The target was a bacterial HicB-like antitoxin domain-containing protein.

Target sequence: MHRYELIVFWSAEDAVFVVRVPELLGCMAHGSTPVEAVESAQTAIDLWLEAARAAGMAIPPAAGRPNVDFPELTAGSPATRS

Starting antibody Fv, numbered sequentially along each chain: VH: QVQLQESGPGLVKPSETLSLTCTVSGFSVDDADNHWVRQAPGKGLEWLGVILFSGIPIYNTPFTSRLTISVDTSKNQFSLKLSSVTAADTAVYYCARNKHVTIAHWGQGTLVTVSS VL: EIVLTQSPDFQSVTPKEKVTITCRASQSIGKALHWYQQKPDQSPKLLIKHASVLVSGIPSRFSGSGSGTDFTLTINSLEAEDAATYYCQQDKEYPYTFGQGTKLEIK

Predicted structure:
Amino acid sequence: MHRYELIVFWSAEDAVFVVRVPELLGCMAHGSTPVEAVESAQTAIDLWLEAARAAGMAIPPAAGRPNVDFPELTAGSPATRS
Amino acid sequence: QVQLQESGPGLVKPSETLSLTCTVSGFSVDDADNHWVRQAPGKGLEWLGVILFSGIPIYNTPFTSRLTISVDTSKNQFSLKLSSVTAADTAVYYCARNKHVTIAHWGQGTLVTVSS
Amino acid sequence: EIVLTQSPDFQSVTPKEKVTITCRASQSIGKALHWYQQKPDQSPKLLIKHASVLVSGIPSRFSGSGSGTDFTLTINSLEAEDAATYYCQQDKEYPYTFGQGTKLEIK
């Protein structure tokens, strides 16, 4: 199980869910459902890491996000997420 | 508007290295993933590999030992080198590029003939 | 590797008729299947993405359907300009693969 951040969104233009992996540039997946897209992203991450190692490139660490208060839960106004 | 243009020698001798360059216009070469696809005369399309915008190449399995895809951001180009060629490598070679998540932009193609 | 098998390999068709081309994947690929048109001496042209999404600028007589392993490209009223070879392509996983192609000719 990888610990890289996943950004899952609906692409209206493509009518699919897209997953981007911001810590792994160029790593992405898509699927008909959010679950399908995230499952495909795990495979995409494995292959990205394998290809990066074969090319002698540095492997970005999975940094993780610190726990912080979520402004929309405590202040009533949402903060922008990335 | 994105435009892709292949360039390189049209004739390569057996056992030598086939070398092609794709020049990208309208966008930076490193803003999307870029692919090489070939088509032997009278045959179907064969995906060779991709270079992700991070610079990481991924190759189709039969080509992993012979194929190198690389990028030159200063010239806005990406390139293909295929070593130890035989007559079976005679094909039209296309460079191609993603629009969002799908391959959508293609060069016009260039015929490379492997012959003595 | 995911193998895509198209049917038929070749079809001679009369203008205005409905044409159906199928693509079968060797394992489930969800909707990660795309259709390309290639006319003689030209580059492939994307027609349908994600099984059923028509690309902007492509005539509405083209449509796509399917999910999982079985996919269909339909041309509802064939025009003479539609004589071409059609390929399906999957991007569920690397390596990307194409079907062997279906050639349509005008009678």

The structures and binding effects described here were all predicted by computation, and none was measured.

Trial 1, heavy F53Y, left predicted binding essentially unchanged. In CDR-H2, both rings lay against target loop residues L25 and G26, and the tyrosine added a hydrogen bond to the G26 backbone. That bond may only have repaid the cost of taking its polar groups out of water. The starting design remained the parent, the best design so far and the base for the next edit.

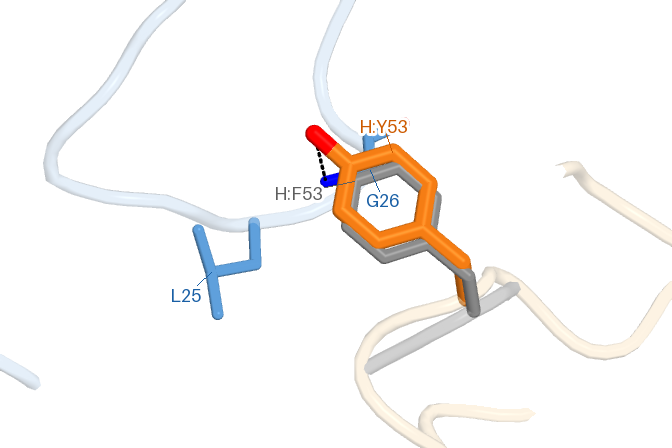
Heavy F53Y, with the old side chain in gray, the new one in orange, and target L25 and G26 in blue. These views use one predicted model apiece and draw its polar contacts as dashes; only those that persist from model to model count as bonds in the text.

Trial 2, heavy I56N, gave a predicted loss and was dropped. This CDR-H2 isoleucine had rested on a hydrophobic patch formed by target helix residues W48, A51 and A52 and loop residue M57. Asparagine could not be placed with confidence, and its polar amide probably suited that surface poorly.

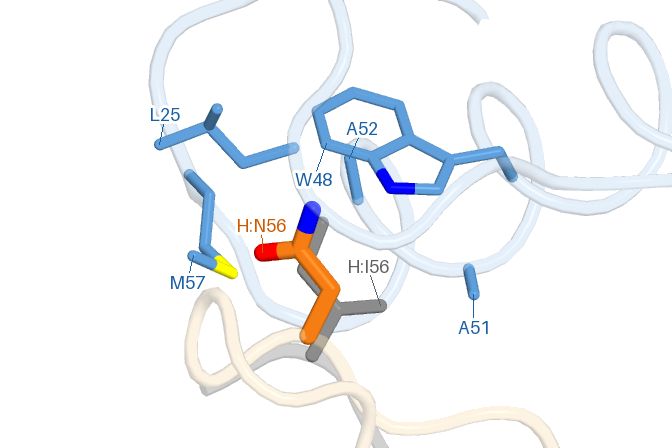
Heavy I56N with target L25, W48, A51, A52 and M57.

Trial 3, heavy I56L, gave a predicted gain and became the parent. Leucine touched the same four target residues as isoleucine, so its different branching may simply have fitted them better. Elsewhere, light K92 and E93 picked up contacts with target S40 and T43, respectively, while heavy F53 lost touch with target L25.

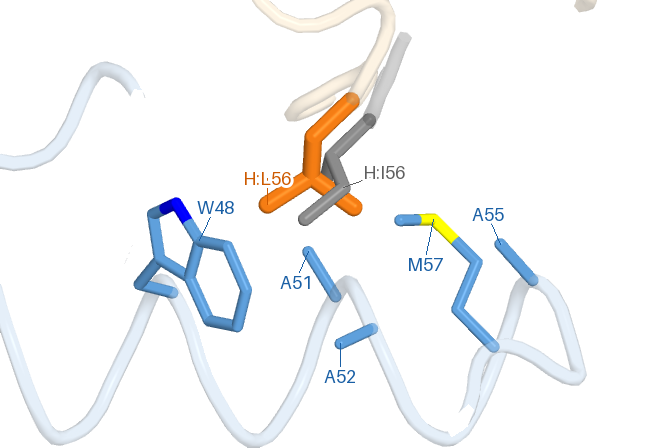
Heavy I56L with target W48, A51, A52, A55 and M57.

In trial 4, the predicted effect of heavy H100F was positive, and the edit was kept. The CDR-H3 histidine had touched and hydrogen-bonded to target E13. Phenylalanine instead settled against target F9, S11, D14 and V18, and light H50 gained a hydrogen bond to D14. Together, these contacts apparently outweighed the lost bond.

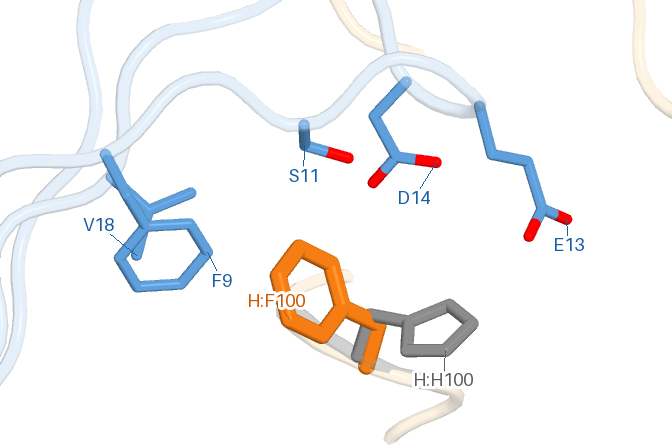
Heavy H100F with target F9, S11, E13, D14 and V18.

Trial 5 repeated heavy F53Y on the new parent, and the predicted effect was neutral. Phenylalanine had touched only target G26, whereas tyrosine also reached L25 and bonded to the G26 backbone. The extra contacts brought no clear advantage, and the parent stood.

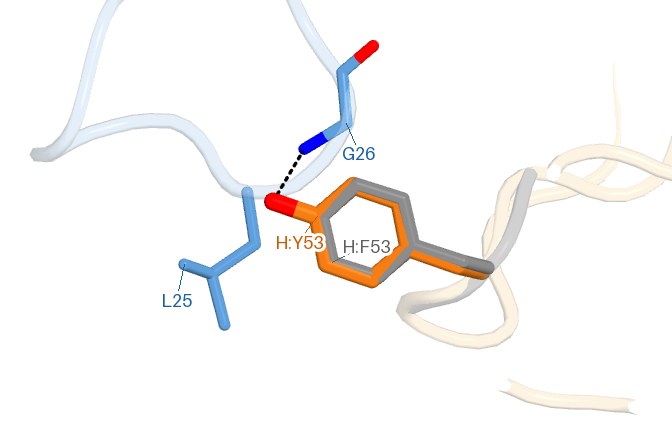
Heavy F53Y with target L25 and G26.

Light K92Q, in trial 6, had a negative predicted effect and was not kept. The CDR-L3 lysine had only grazed target helix residue S40, while glutamine formed a hydrogen bond to it. These contacts did not explain the loss.

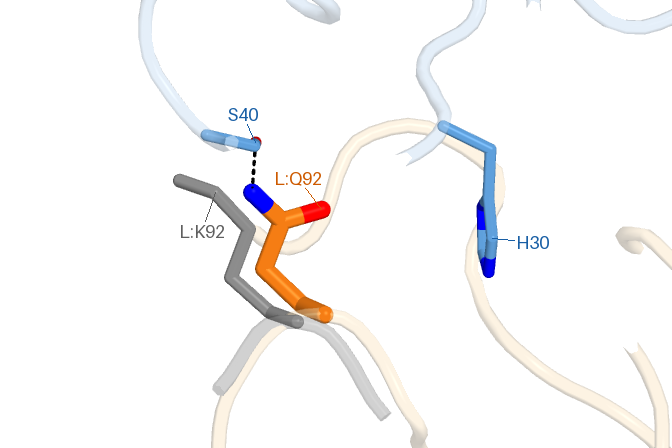
Light K92Q with target H30 and S40.

Trial 7, light H50Y, brought a large predicted loss and was discarded. In CDR-L2, tyrosine still lay against target D14, V16 and H30 but lacked the histidine's hydrogen bond to D14. Heavy F100 also lost target S11 and D14, and heavy V101 lost target H30, suggesting that the bigger ring disturbed the neighboring CDR-H3.

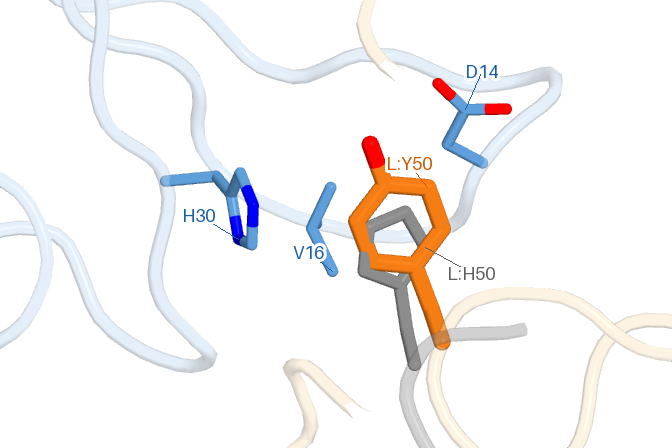
Light H50Y with target D14, V16 and H30.

For heavy L56F in trial 8, the predicted effect was strongly negative, so leucine stayed. It had covered target W48, A51, A52 and M57, whereas phenylalanine had no reliable placement. Taken with the asparagine and isoleucine variants, this suggested that the patch needed a particular size and shape as well as hydrophobicity.

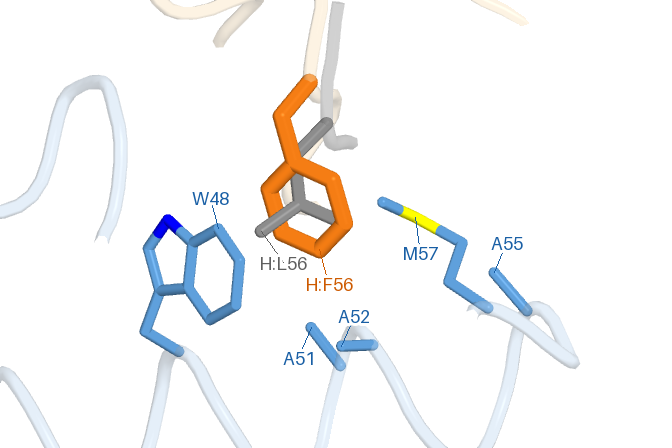
Heavy L56F with target W48, A51, A52, A55 and M57.

Trial 9, light K49A, produced a large predicted loss and was dropped. This framework lysine had leaned on target D14 and formed a salt bridge with it, while alanine made no lasting contact with the target. Removing a long, positive side chain beside the target's acidic E13 and D14 was the likely cost.

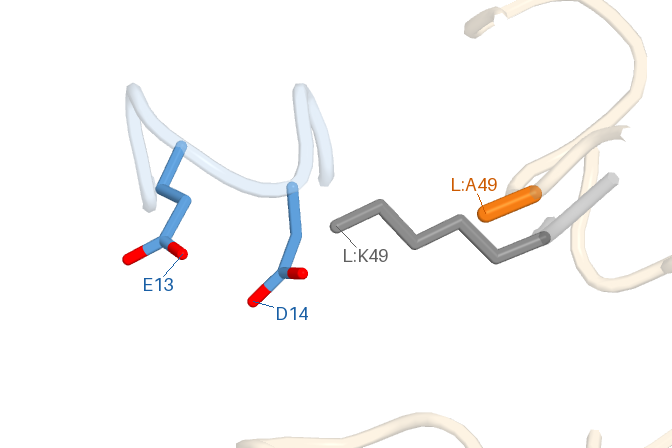
Light K49A with target E13 and D14.

In trial 10, heavy L52F led to a large predicted loss, leaving the parent in place. The CDR-H2 leucine had contacted target G26, and phenylalanine kept that contact while also reaching W48. The contacts alone did not account for the result, though the rigid ring may have been too bulky so close to the target backbone.

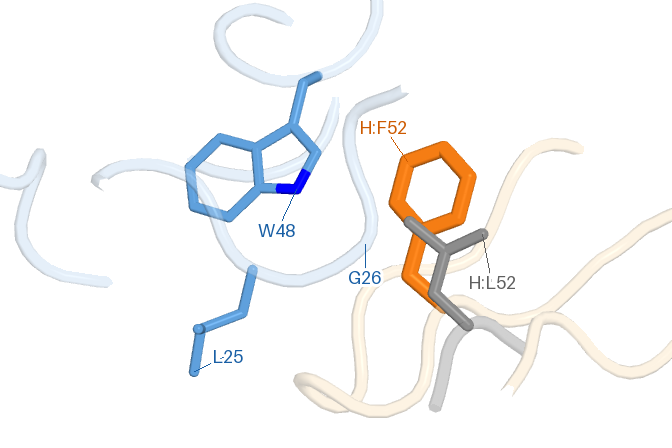
Heavy L52F with target L25, G26 and W48.

Trial 11 combined light K49R and light E93I for a predicted loss, and neither was kept. Arginine preserved the salt bridge to target D14 and added a hydrogen bond to the E13 backbone. In CDR-L3, isoleucine sat against target T43, which glutamate had only brushed. Light H50 lost its bond to target D14, which may have mattered, but the outcome could not be assigned to either edit.

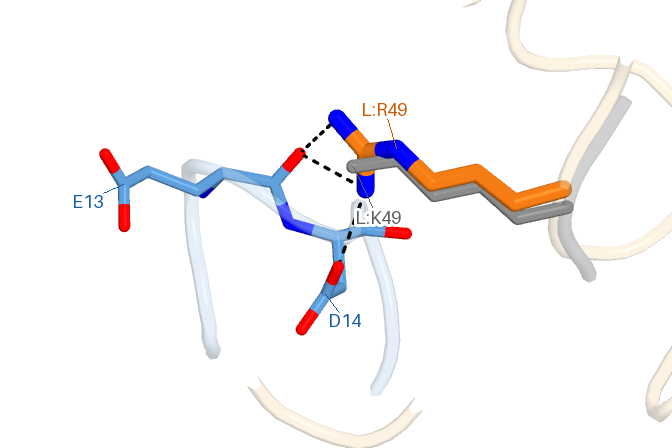
Light K49R with target E13 and D14.

The predicted effect of trial 12, heavy F100Y, was negative, and the parent was retained. Phenylalanine had nestled among target F9, S11, D14 and V18, but tyrosine made only glancing contact with D14 and M28. The bond from light H50 to target D14 also disappeared. The added hydroxyl perhaps could not be accommodated where the ring had sat.

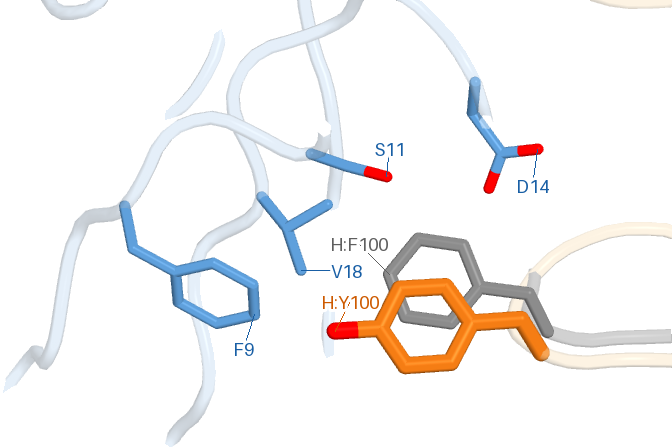
Heavy F100Y with target F9, S11, D14 and V18.

Trial 13, heavy V101W, had a strongly negative predicted effect and was set aside. The CDR-H3 valine had rested on target strand residues M28 and H30. Tryptophan spread over target F9, D14, V18 and M28 and hydrogen-bonded to D14, while heavy F100 lost target F9, S11 and D14. The large indole seemed to gain its contacts at its neighbor's expense.

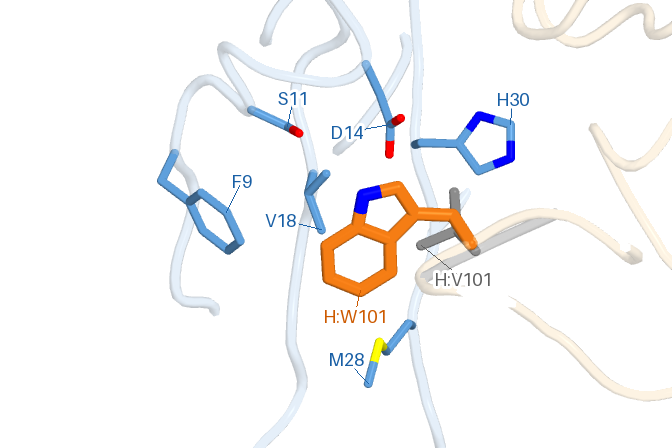
Heavy V101W with target F9, S11, D14, V18, M28 and H30.

With light K49H, trial 14 showed a large predicted loss, so lysine stayed. Histidine touched target D14 but made no salt bridge. Light D91 gained a backbone hydrogen bond to target H30, yet heavy F100 lost target D14 and V18, and heavy V101 lost target H30. Like alanine, the shorter and mostly neutral histidine probably lacked the reach and charge to suit the acidic loop.

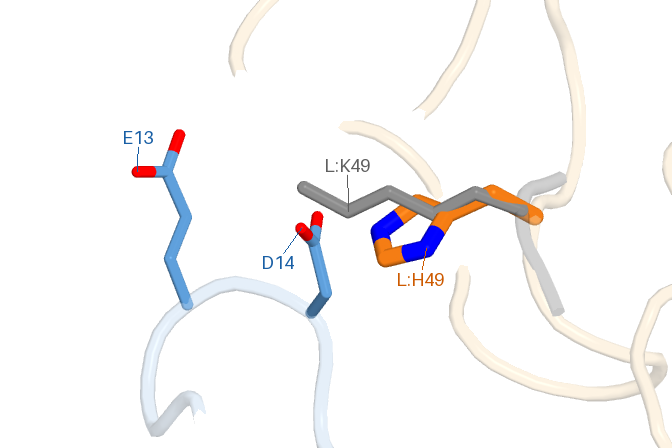
Light K49H with target E13 and D14.

Trial 15, heavy P57K, resulted in a large predicted loss and was dropped. At this CDR-H2 position, both residues only skimmed target A51. Farther away, heavy F100 traded target S11 and D14 for M28, and light H50 lost its bond to target D14. The local contact offered no explanation, but proline's rigidity may have helped hold the loop in shape.

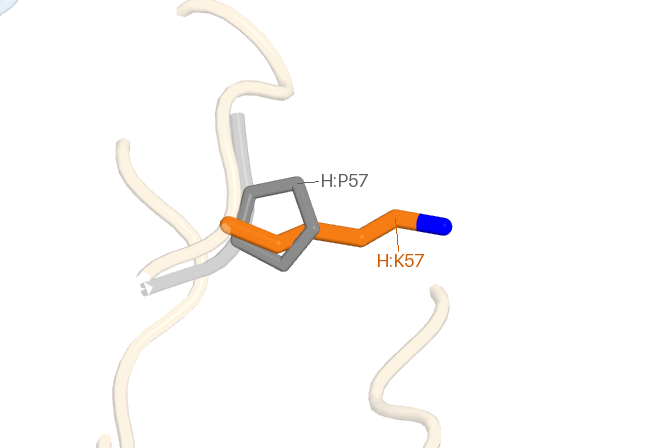
Close-up of heavy P57K, with no target residue near enough to be drawn.

Trial 16, heavy F100G, resulted in a predicted gain and became the parent. The ring's packing against target F9, S11, D14 and V18 gave way to faint contact with E13 and D14. However, heavy K99 formed a salt bridge with target E13, and heavy V101 met target D14 through both packing and a backbone hydrogen bond. Light K49 lost its contact and salt bridge with target D14, and heavy L56 lost target M57. Glycine's flexibility may have let CDR-H3 engage the acidic loop in a way that none of the three ring side chains allowed.

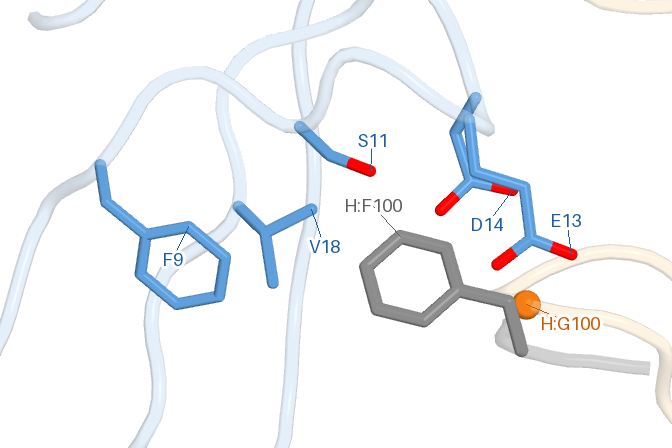
Heavy F100G with target F9, S11, E13, D14 and V18.

Trial 17 paired heavy F53Y with light V53Q; the predicted effect was positive, and both were carried forward. Tyrosine kept the contact with target G26 and added a hydrogen bond to its backbone. In CDR-L2, where valine had hardly reached target A15, glutamine bonded to the backbones of D14 and A15. Light H50 no longer lay against target D14. The tyrosine's neutral showing on earlier parents pointed toward the glutamine, but neither edit was tried alone on this parent, so the gain belonged to the pair.

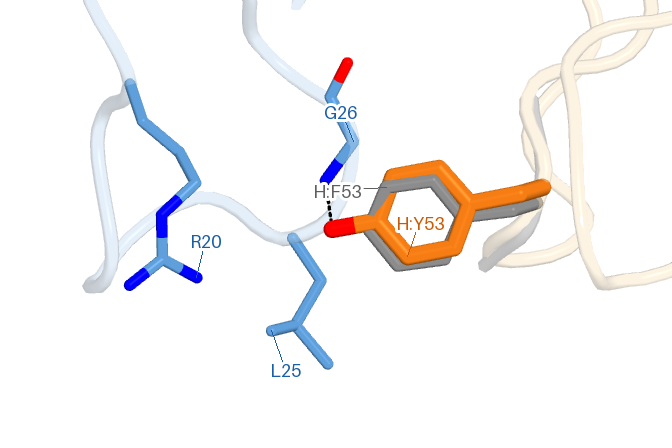
Heavy F53Y with target R20, L25 and G26.

Trial 18, heavy S54T, made no appreciable predicted difference, and serine was retained. Both CDR-H2 residues touched target L25 and hydrogen-bonded to its backbone, suggesting that either small hydroxyl side chain could serve. Heavy L56 lost target A52, and light K49 lost a bond to the target E13 backbone, without evident cost.

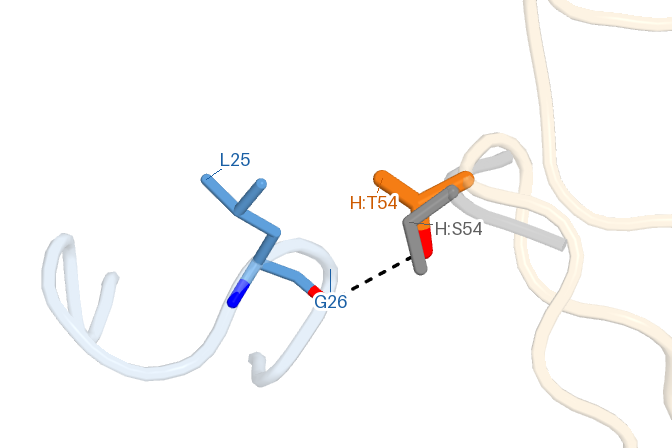
Heavy S54T with target L25 and G26.

The best design came from trial 17 and carried heavy F53Y, I56L and H100G together with light V53Q. It showed a large predicted gain over the start, and its interface was modelled with confidence.

Final design: VH: QVQLQESGPGLVKPSETLSLTCTVSGFSVDDADNHWVRQAPGKGLEWLGVILYSGLPIYNTPFTSRLTISVDTSKNQFSLKLSSVTAADTAVYYCARNKGVTIAHWGQGTLVTVSS VL: EIVLTQSPDFQSVTPKEKVTITCRASQSIGKALHWYQQKPDQSPKLLIKHASQLVSGIPSRFSGSGSGTDFTLTINSLEAEDAATYYCQQDKEYPYTFGQGTKLEIK

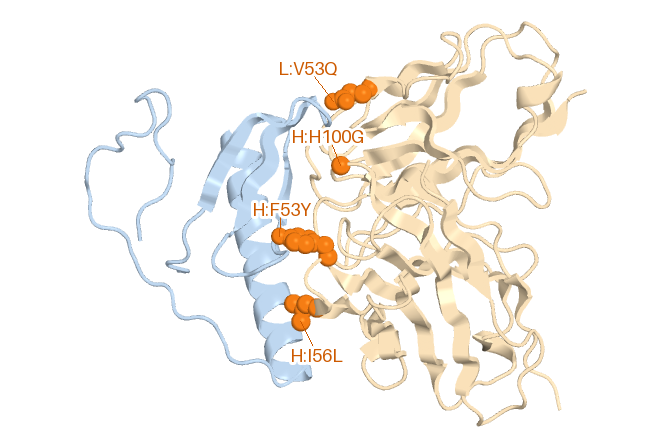
The whole final complex, with the target in pale blue, the binder in pale orange, and side chains that differ from the start as orange spheres.

Overall, the predictions favored an aliphatic side chain, best of all leucine, at heavy 56 against target W48, A51 and A52. Beside target L25 and G26, they favored leucine at heavy 52 and accepted phenylalanine or tyrosine at heavy 53 and serine or threonine at heavy 54. Target E13, D14 and A15 were best served by positive charge and hydrogen bonds, from heavy K99, light K49, light Q53 and the heavy V101 backbone, with glycine at heavy 100. Heavy V101 and light H50 and D91 covered the target strands around H30, while light K92, E93 and Y94 met the target helix at S40, T43 and L47.

The predictions disfavored larger aromatics at heavy 52, 56 and 101 and light 50, as well as asparagine at heavy 56 and tyrosine at heavy 100. They also went against every replacement tried for light K49, light K92 and heavy P57. Extra contacts at one position were no guarantee of a predicted gain, especially when neighboring residues lost theirs.